Engineer: Which part of the target's surface does the binder cover?

Analyst: A largely hydrophobic patch, formed by a helix near the N-terminus and neighbouring loops, with a lysine and an arginine alongside. The target is a Trm112 family protein from Amycolatopsis. Every structure and binding effect here is a computed prediction, with no experimental measurement behind it.

Engineer: The target sequence is: MTLDRHLLTVLACAIDKHALLYFADDQILYNPRLRRLYRIESGIPMMRADLASPVDEPRHRDLVRRAPAEASATLGESVDAVVSTVD

The starting design, a 94-residue minibinder, is: DLPISASPIQVVAVALRDKKGNVIVNLLIFIRDKNGKITTHVVKRPVTESGDHTLTVRVKHKGKTIEFEVKVDVEIKPNRVVAGVTTEPKILKQ

In silico complex, binder last:
């Protein structure tokens, strides 16, 4: 089940309250600033700070590299704007 | 595998402005039963200030009222409102 498009316009990271990268094929919402991901289970985004999983360096680089082609940003942001904030 | 919550109750909080400009927090409540079936409820609460809010929620599930607290952090910006659930819901009555 894909995440509702209306929900994408309003979801924010539970930790820093900024936009997330939605990877539909992976069924995750990813925060590239904090390197935390949230799973989507049966269409339910598991959006609590304590449910965020850490992401290691290789996976982080993979997700950031894939984001322009594969991700959508939440909160009406562009993928490019979200990725450009990553140090 | 990614972490899975042990709680039967999952809450997603979102914030929206209504047509009058009021900020409304929509709590999307997902309850998983012993067979894995998910029941969905929506509870709407107006908020007027940024910051932490503790909201008491009652939902009817299988003829019983479940009462729980949800801690929600709300940020109100001129052009956008956001909310997020910060902790596991605290069951008060089931």
């Amino acid at each position: 089940m894909t995440l509702d498009r209306h929900l994408l316009t309003v979801l924010a990271c539970a930790i820093d309250k900024h936009a997330l990268l939605y990877f539909a094929d992976d069924q995750i919402l990813y925060n590239p600033r904090l390197r935390r991901l949230y799973r989507i289970e049966s269409g339910i985004p598991m959006m609590r700070a304590d449910l965020a999983s850490p992401v290691d360096e290789p996976r982080h680089r993979d997700l950031v590299r894939r984001a322009p082609a594969e991700a959508s940003a939440t909160l009406g942001e562009s993928v490019d704007a979200v990725v450009s904030t990553v140090d | 595998d990614l972490p899975i919550s042990a709680s039967p109750i999952q809450v997603v909080a979102v914030a929206l402005r209504d047509k009058k400009g009021n900020v409304i927090v929509n709590l999307l409540i997902f309850i998983r039963d012993k067979n894995g079936k998910i029941t969905t409820h929506v509870v709407k609460r107006p908020v007027t200030e940024s910051g932490d809010h503790t909201l008491t929620v009652r939902v009817k599930h299988k003829g019983k009222t479940i009462e729980f607290e949800v801690k929600v952090d709300v940020e109100i910006k001129p052009n956008r409102v956001v909310a997020g659930v910060t902790t596991e819901p605290k069951i008060l009555k089931q």

How do they meet?

Analyst: Through the binder's strands. Its Val14 and Leu16 rest against target Val10, Leu28 against Leu7, Phe30 and Ile38 against Ile44, Val12 against Pro45, and Gln10 against Met46. Binder Asp73 forms a salt bridge with target Lys17, which Val82 also touches, along with Ala12 and Leu75. Binder Val85 and Glu88 meet target Arg48. Each variant is compared with the template, meaning the best design so far.

Engineer: Is F30Q likely to strengthen binding?

Analyst: No, it probably weakens it. Phe30, on binder strand 2, covers target Ile44, and with glutamine the complex has no reliable predicted arrangement. A polar amide is presumably a poor substitute for an aromatic ring against that hydrocarbon side chain.

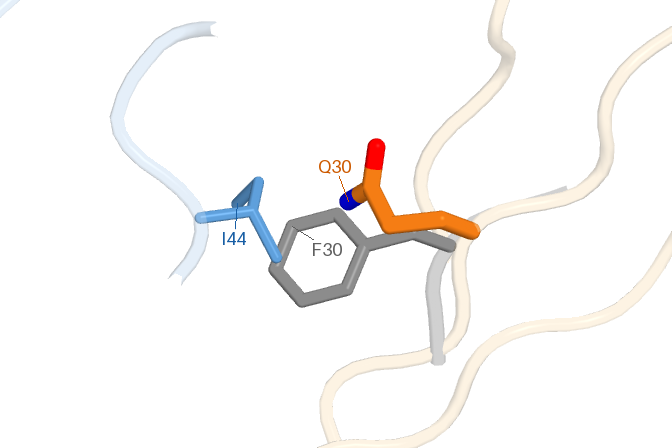
F30Q beside target Ile44, with the old side chain in gray, the new one in orange and target residues in blue. The close-ups each come from a single predicted structure, whose polar contacts are dashed; the discussion ignores those that don't recur across predictions.

Engineer: With E88Q, is binding tightened or loosened?

Analyst: Loosened, by the look of the prediction. Glutamine in this binder loop still touches target Arg48, as glutamate does, but the binder shifts and its Leu16 leaves target Val10. The edit removes a negative charge while keeping the size, so attraction to the arginine may matter even without a salt bridge.

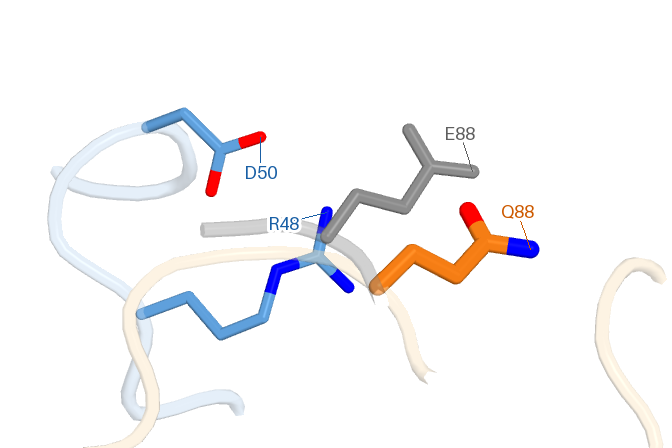
E88Q with target Arg48 and Asp50.

Engineer: Would you tag the V12D variant better, worse or a tie?

Analyst: Worse, as predicted. Val12, on binder strand 1, lies against target Pro45, and aspartate leaves the binder's placement uncertain. Burying a charge on this nonpolar surface would cost it its surrounding water with little in return.

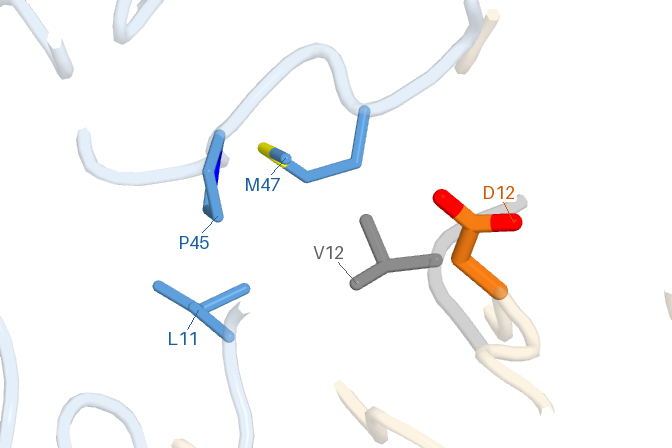
V12D with target Leu11, Pro45 and Met47.

Engineer: What's the binding outcome of P3G?

Analyst: No meaningful shift is predicted. Neither proline nor glycine at this binder loop position keeps a lasting contact with the target. A backbone hydrogen bond appears between binder Val85 and target Ala49, without evident benefit, so the template keeps proline.

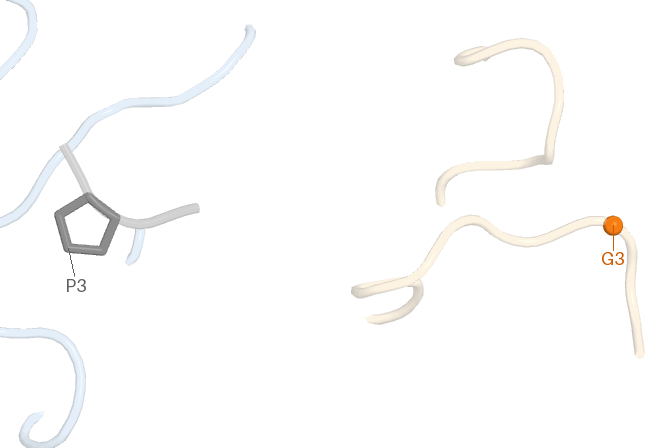
P3G, with the old binder laid onto the new pose and no target residue near enough to draw.

Engineer: Suppose D73S were introduced. What would happen to binding?

Analyst: It would probably weaken greatly. Asp73, on binder strand 5, lies against target Lys17 and pairs with its charge. Serine is shorter and neutral, and the variant has no dependable docking position. That suggests the salt bridge helps locate the binder.

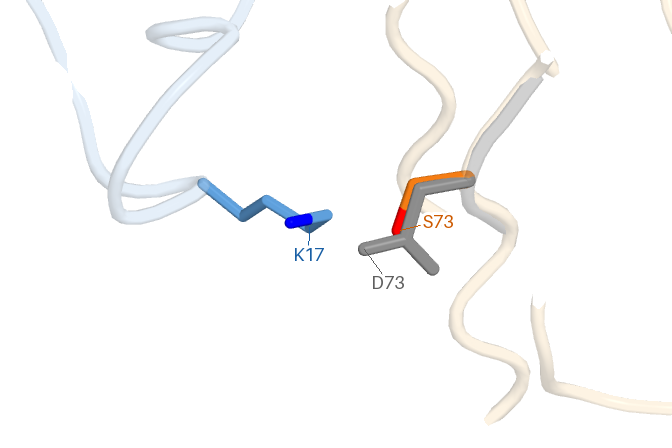
D73S near target Lys17, with the variant laid onto the earlier design's pose.

Engineer: Is E75Y likely to strengthen binding?

Analyst: Yes, likely. Glu75, also on binder strand 5, only grazes target Lys17, whereas tyrosine settles against it. Lysine has a hydrocarbon stem beneath its charged tip, which plausibly suits an aromatic ring. Binder Asp73 keeps its salt bridge but loses its close packing there, while Leu16 and Glu88 ease away from target Val10 and Arg48, respectively. This variant becomes the template.

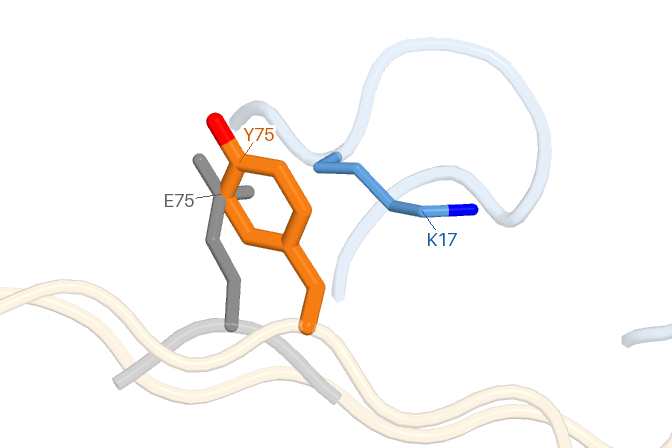
E75Y with target Lys17.

Engineer: Does E88Y tighten or loosen binding?

Analyst: It is expected to loosen it. Binder Glu88 now only brushes target Arg48, and tyrosine makes fuller contact. Binder Leu16 also regains target Val10, and Arg80 hydrogen-bonds to the backbone of target Lys17. Those gains don't explain the decline, though losing the negative charge might, as with glutamine.

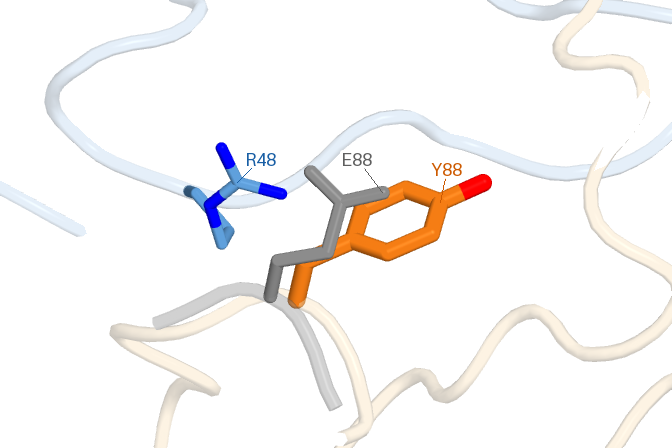
E88Y with target Arg48.

Engineer: Is the R80L variant better, worse or a tie?

Analyst: Predicted to be worse. Arg80, on binder strand 6, leans against target His18, while leucine only skims Ile15 and Lys17. The binder moves, bringing its Asn26 to target Val10, Val42 to His6, and Thr40 into a hydrogen bond with Asp4. Meanwhile, binder Val14 and Ile38 lose target Val10 and Ile44, and the Asp73 salt bridge breaks. Arginine's reach and polar tip may help hold the original alignment.

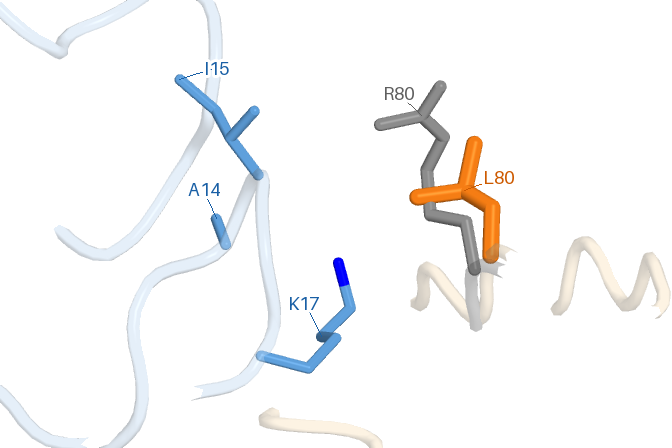
R80L with target Ala14, Ile15 and Lys17, the old binder laid onto the new pose.

Engineer: What does T87G do to binding?

Analyst: A reduction is predicted. Threonine and glycine in this binder loop both make only glancing contact with target Arg48, and binder Arg80 gains the hydrogen bond to target Lys17's backbone. The contacts offer no explanation, but glycine could make the loop too flexible.

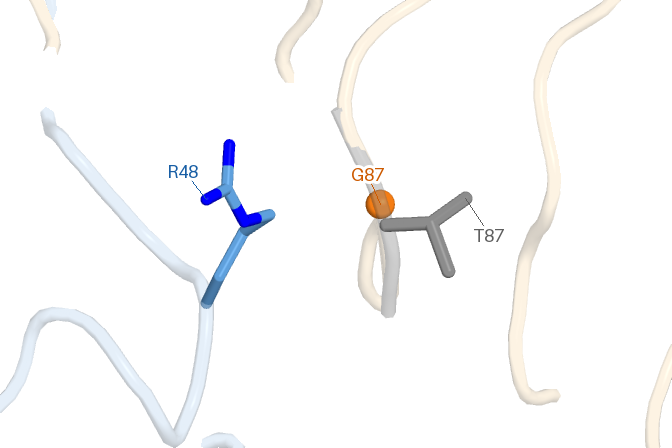
T87G with target Arg48.

Engineer: Suppose the binder carried E88W. What then?

Analyst: Binding would probably weaken. Glutamate's light touch on target Arg48 gives way to a tryptophan with no persistent target contact. Glutamine, tyrosine and tryptophan differ in size and contact, yet all lack the charge, which supports an electrostatic role for binder Glu88.

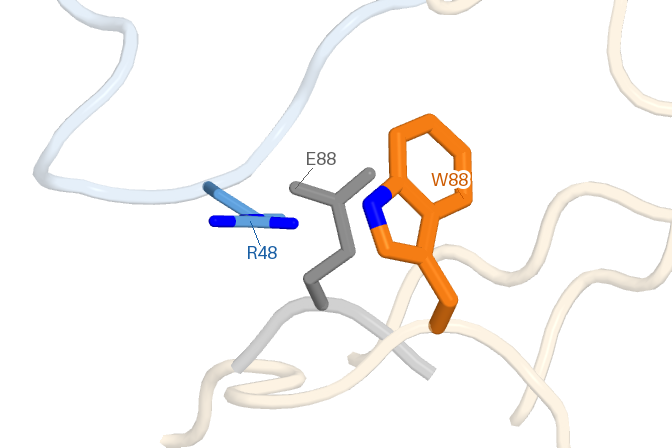
E88W with target Arg48.

Engineer: Is K37N likely to strengthen binding?

Analyst: Yes, that is the prediction. Neither lysine nor asparagine at this site on binder strand 3 holds a contact with the target. Elsewhere, binder Leu16 returns to target Val10 while Ile38 leaves Ile44. The effect seems indirect, perhaps through local shape or reduced positive charge, and the contacts don't settle it. The template now carries E75Y/K37N.

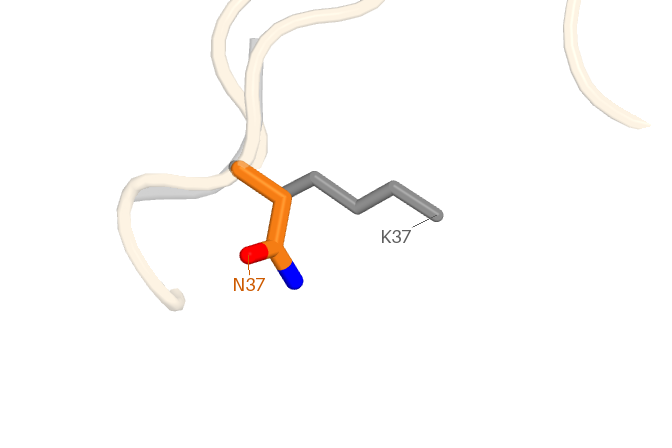
K37N, with no target residue close enough to be drawn.

Engineer: With T86K, is binding tightened or loosened?

Analyst: Much loosened, according to the prediction. Thr86, in a binder loop, just reaches target Arg48. Lysine lightly touches both Arg48 and Asp50, and binder Ile38 recovers target Ile44. The lysine forms no salt bridge with the aspartate, and its positive charge may be repelled by the arginine.

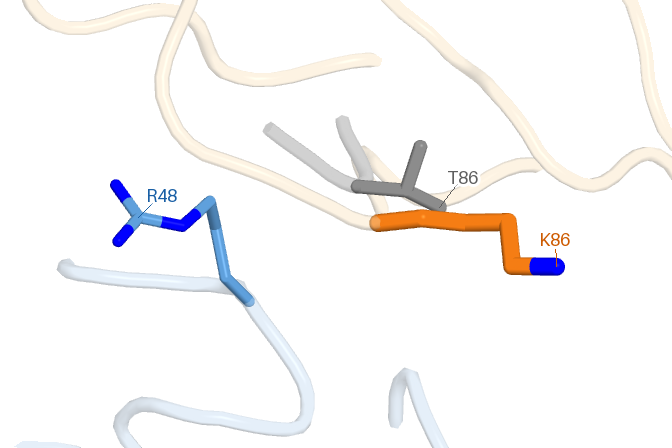
T86K with target Arg48.

Engineer: How would you tag the R80S variant: better, worse or tie?

Analyst: Far worse, in the computed comparison. In this template, binder Arg80 donates a hydrogen bond to the backbone of target Lys17. With serine, no convincing binding geometry emerges. Together with the leucine result, this suggests the position needs length as well as a hydrogen-bond donor.

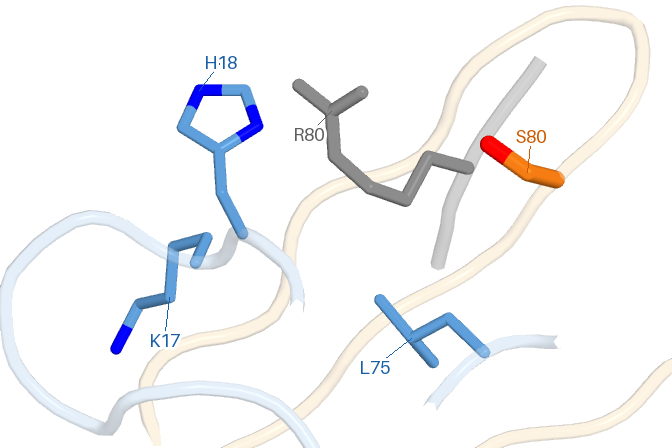
R80S with target Lys17, His18 and Leu75.

Engineer: What's the outcome of L28I?

Analyst: No real change in predicted binding. On binder strand 2, isoleucine nestles against target Leu7 just as leucine does. They match in size and hydrophobicity, and this spot apparently accepts either branching pattern. Leucine stays.

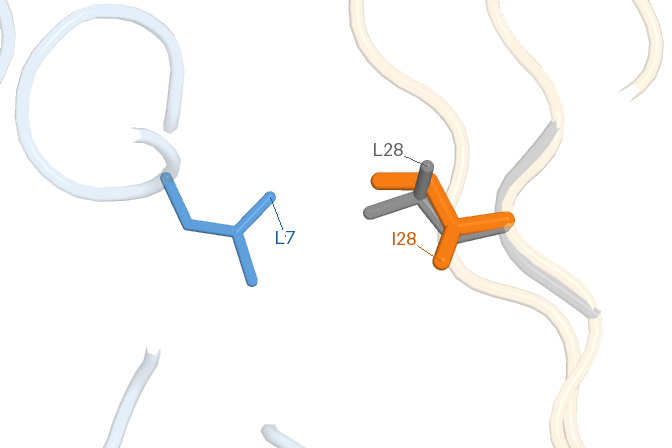
L28I with target Leu7.

Engineer: What would happen to binding if V12I were introduced?

Analyst: It would probably weaken sharply. Isoleucine keeps valine's contact with target Pro45, and binder Ile38 regains target Ile44, but binder Leu28 loses target Leu7. The extra carbon may crowd a snug site and disturb the packing nearby. Given the aspartate result, this position appears sensitive to both size and polarity.

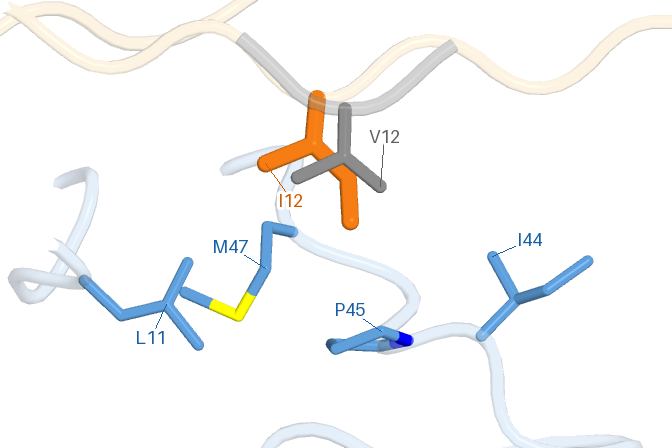
V12I with target Leu11, Ile44, Pro45 and Met47.

Engineer: Is A15M likely to strengthen binding?

Analyst: No, it probably weakens it a great deal. Ala15, on binder strand 1, has only marginal contact with target Val10, and methionine does no more. The binder shifts, with its Ile38 returning to target Ile44. Strand side chains alternate sides, so this one probably points away from the face bearing Val14 and Leu16, and added bulk may distort the binder itself.

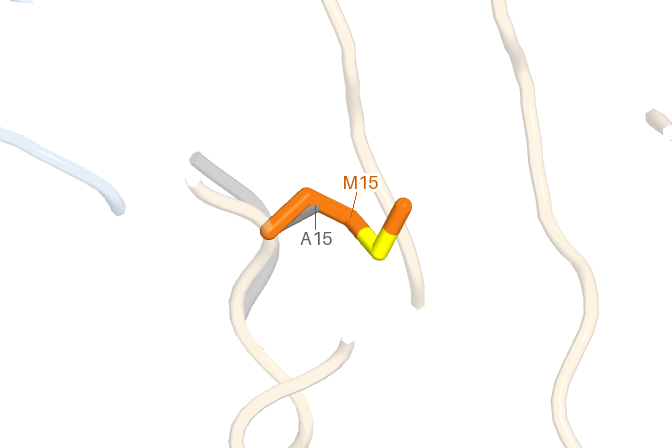
A15M, with no target residue within drawing distance.

Engineer: Does V85P tighten or loosen binding?

Analyst: Seemingly neither, going by the prediction. At this position on binder strand 6, proline sits against target Arg48 as valine does, and binder Arg80 gains a salt bridge with target Glu77. Proline often disrupts strands, but its compact ring seems acceptable here. The template keeps valine.

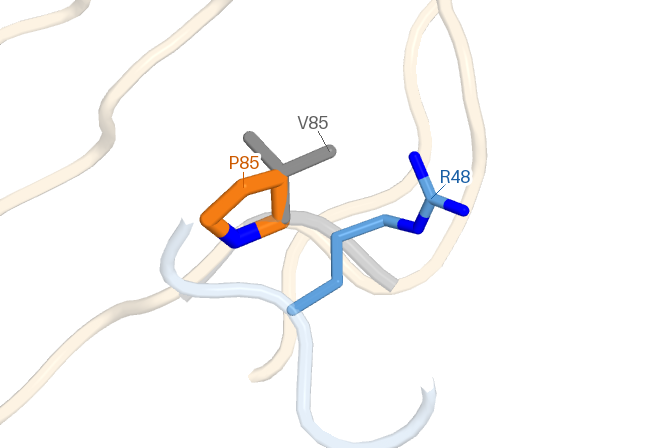
V85P with target Arg48.

Engineer: Better, worse or tie for the T65I variant?

Analyst: Better, computationally. Neither threonine nor isoleucine at this site on binder strand 5 stays in touch with the target, so the contacts don't account for the gain. Isoleucine suits strands and might improve packing within the binder. The edit joins the template.

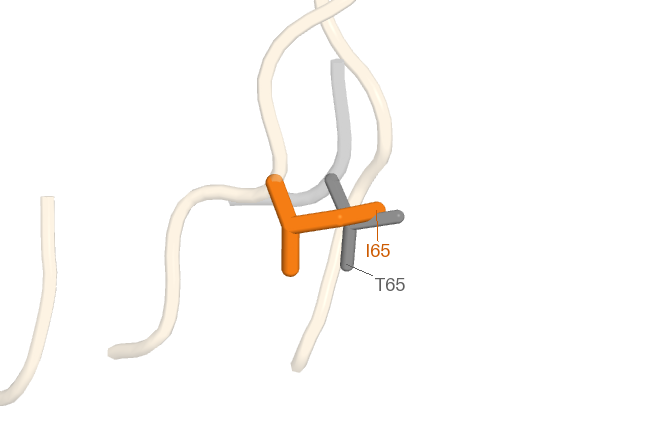
T65I, with no target residue near enough to show.

Engineer: What's the binding outcome of V85L?

Analyst: A large predicted reduction. Leucine on binder strand 6 meets target Arg48 just as valine does, so the contacts alone don't explain it. Since proline is tolerated, the site may favor a compact side chain, with leucine extending too far.

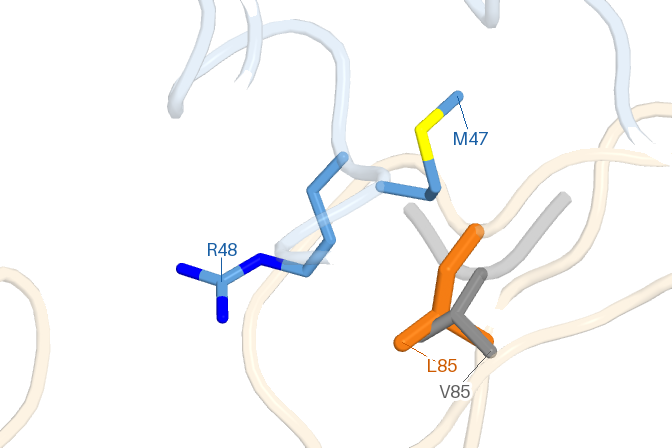
V85L with target Met47 and Arg48.

Engineer: Which design comes out best overall?

Analyst: The one carrying K37N/T65I/E75Y: DLPISASPIQVVAVALRDKKGNVIVNLLIFIRDKNGNITTHVVKRPVTESGDHTLTVRVKHKGKIIEFEVKVDVYIKPNRVVAGVTTEPKILKQ

Its predicted binding is far better than the starting design's, and its interface is confidently modelled. Among its edited residues, only Tyr75 holds a target contact. Binder Ile38 is back against target Ile44, and binder Arg32 hydrogen-bonds to target Ser42.

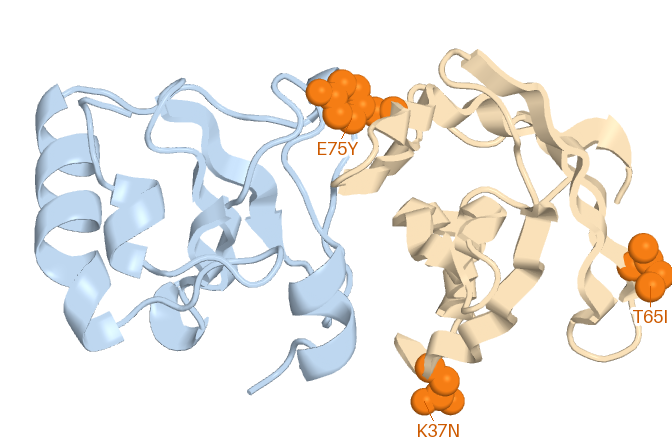
The whole final complex, with the target in pale blue, the binder in pale orange and side chains that differ from the start as orange spheres.

Engineer: So what does this target want from a binder?

Analyst: The predictions favor a closely fitted hydrophobic face: Phe30 over target Ile44, valine at binder position 12 against Pro45, and leucine or isoleucine at 28 against Leu7. Binder Val14, Leu16, Ile38, Val82 and Gln10 complete that surface, though their alternatives are untested.

Around target Lys17, they favor Asp73 for the charge, Tyr75 against the side chain and Arg80 reaching the backbone. Beside target Arg48, they favor a compact residue at binder position 85, threonines at 86 and 87, and glutamate at 88. Away from the interface, Asn37 and Ile65 are preferred, for uncertain reasons.

They argue against polar replacements on the hydrophobic face, extra bulk at binder positions 12, 15 and 85, removing the charges at 73, 80 and 88, lysine at 86 and glycine at 87. Added contacts alone are no assurance of tighter predicted binding.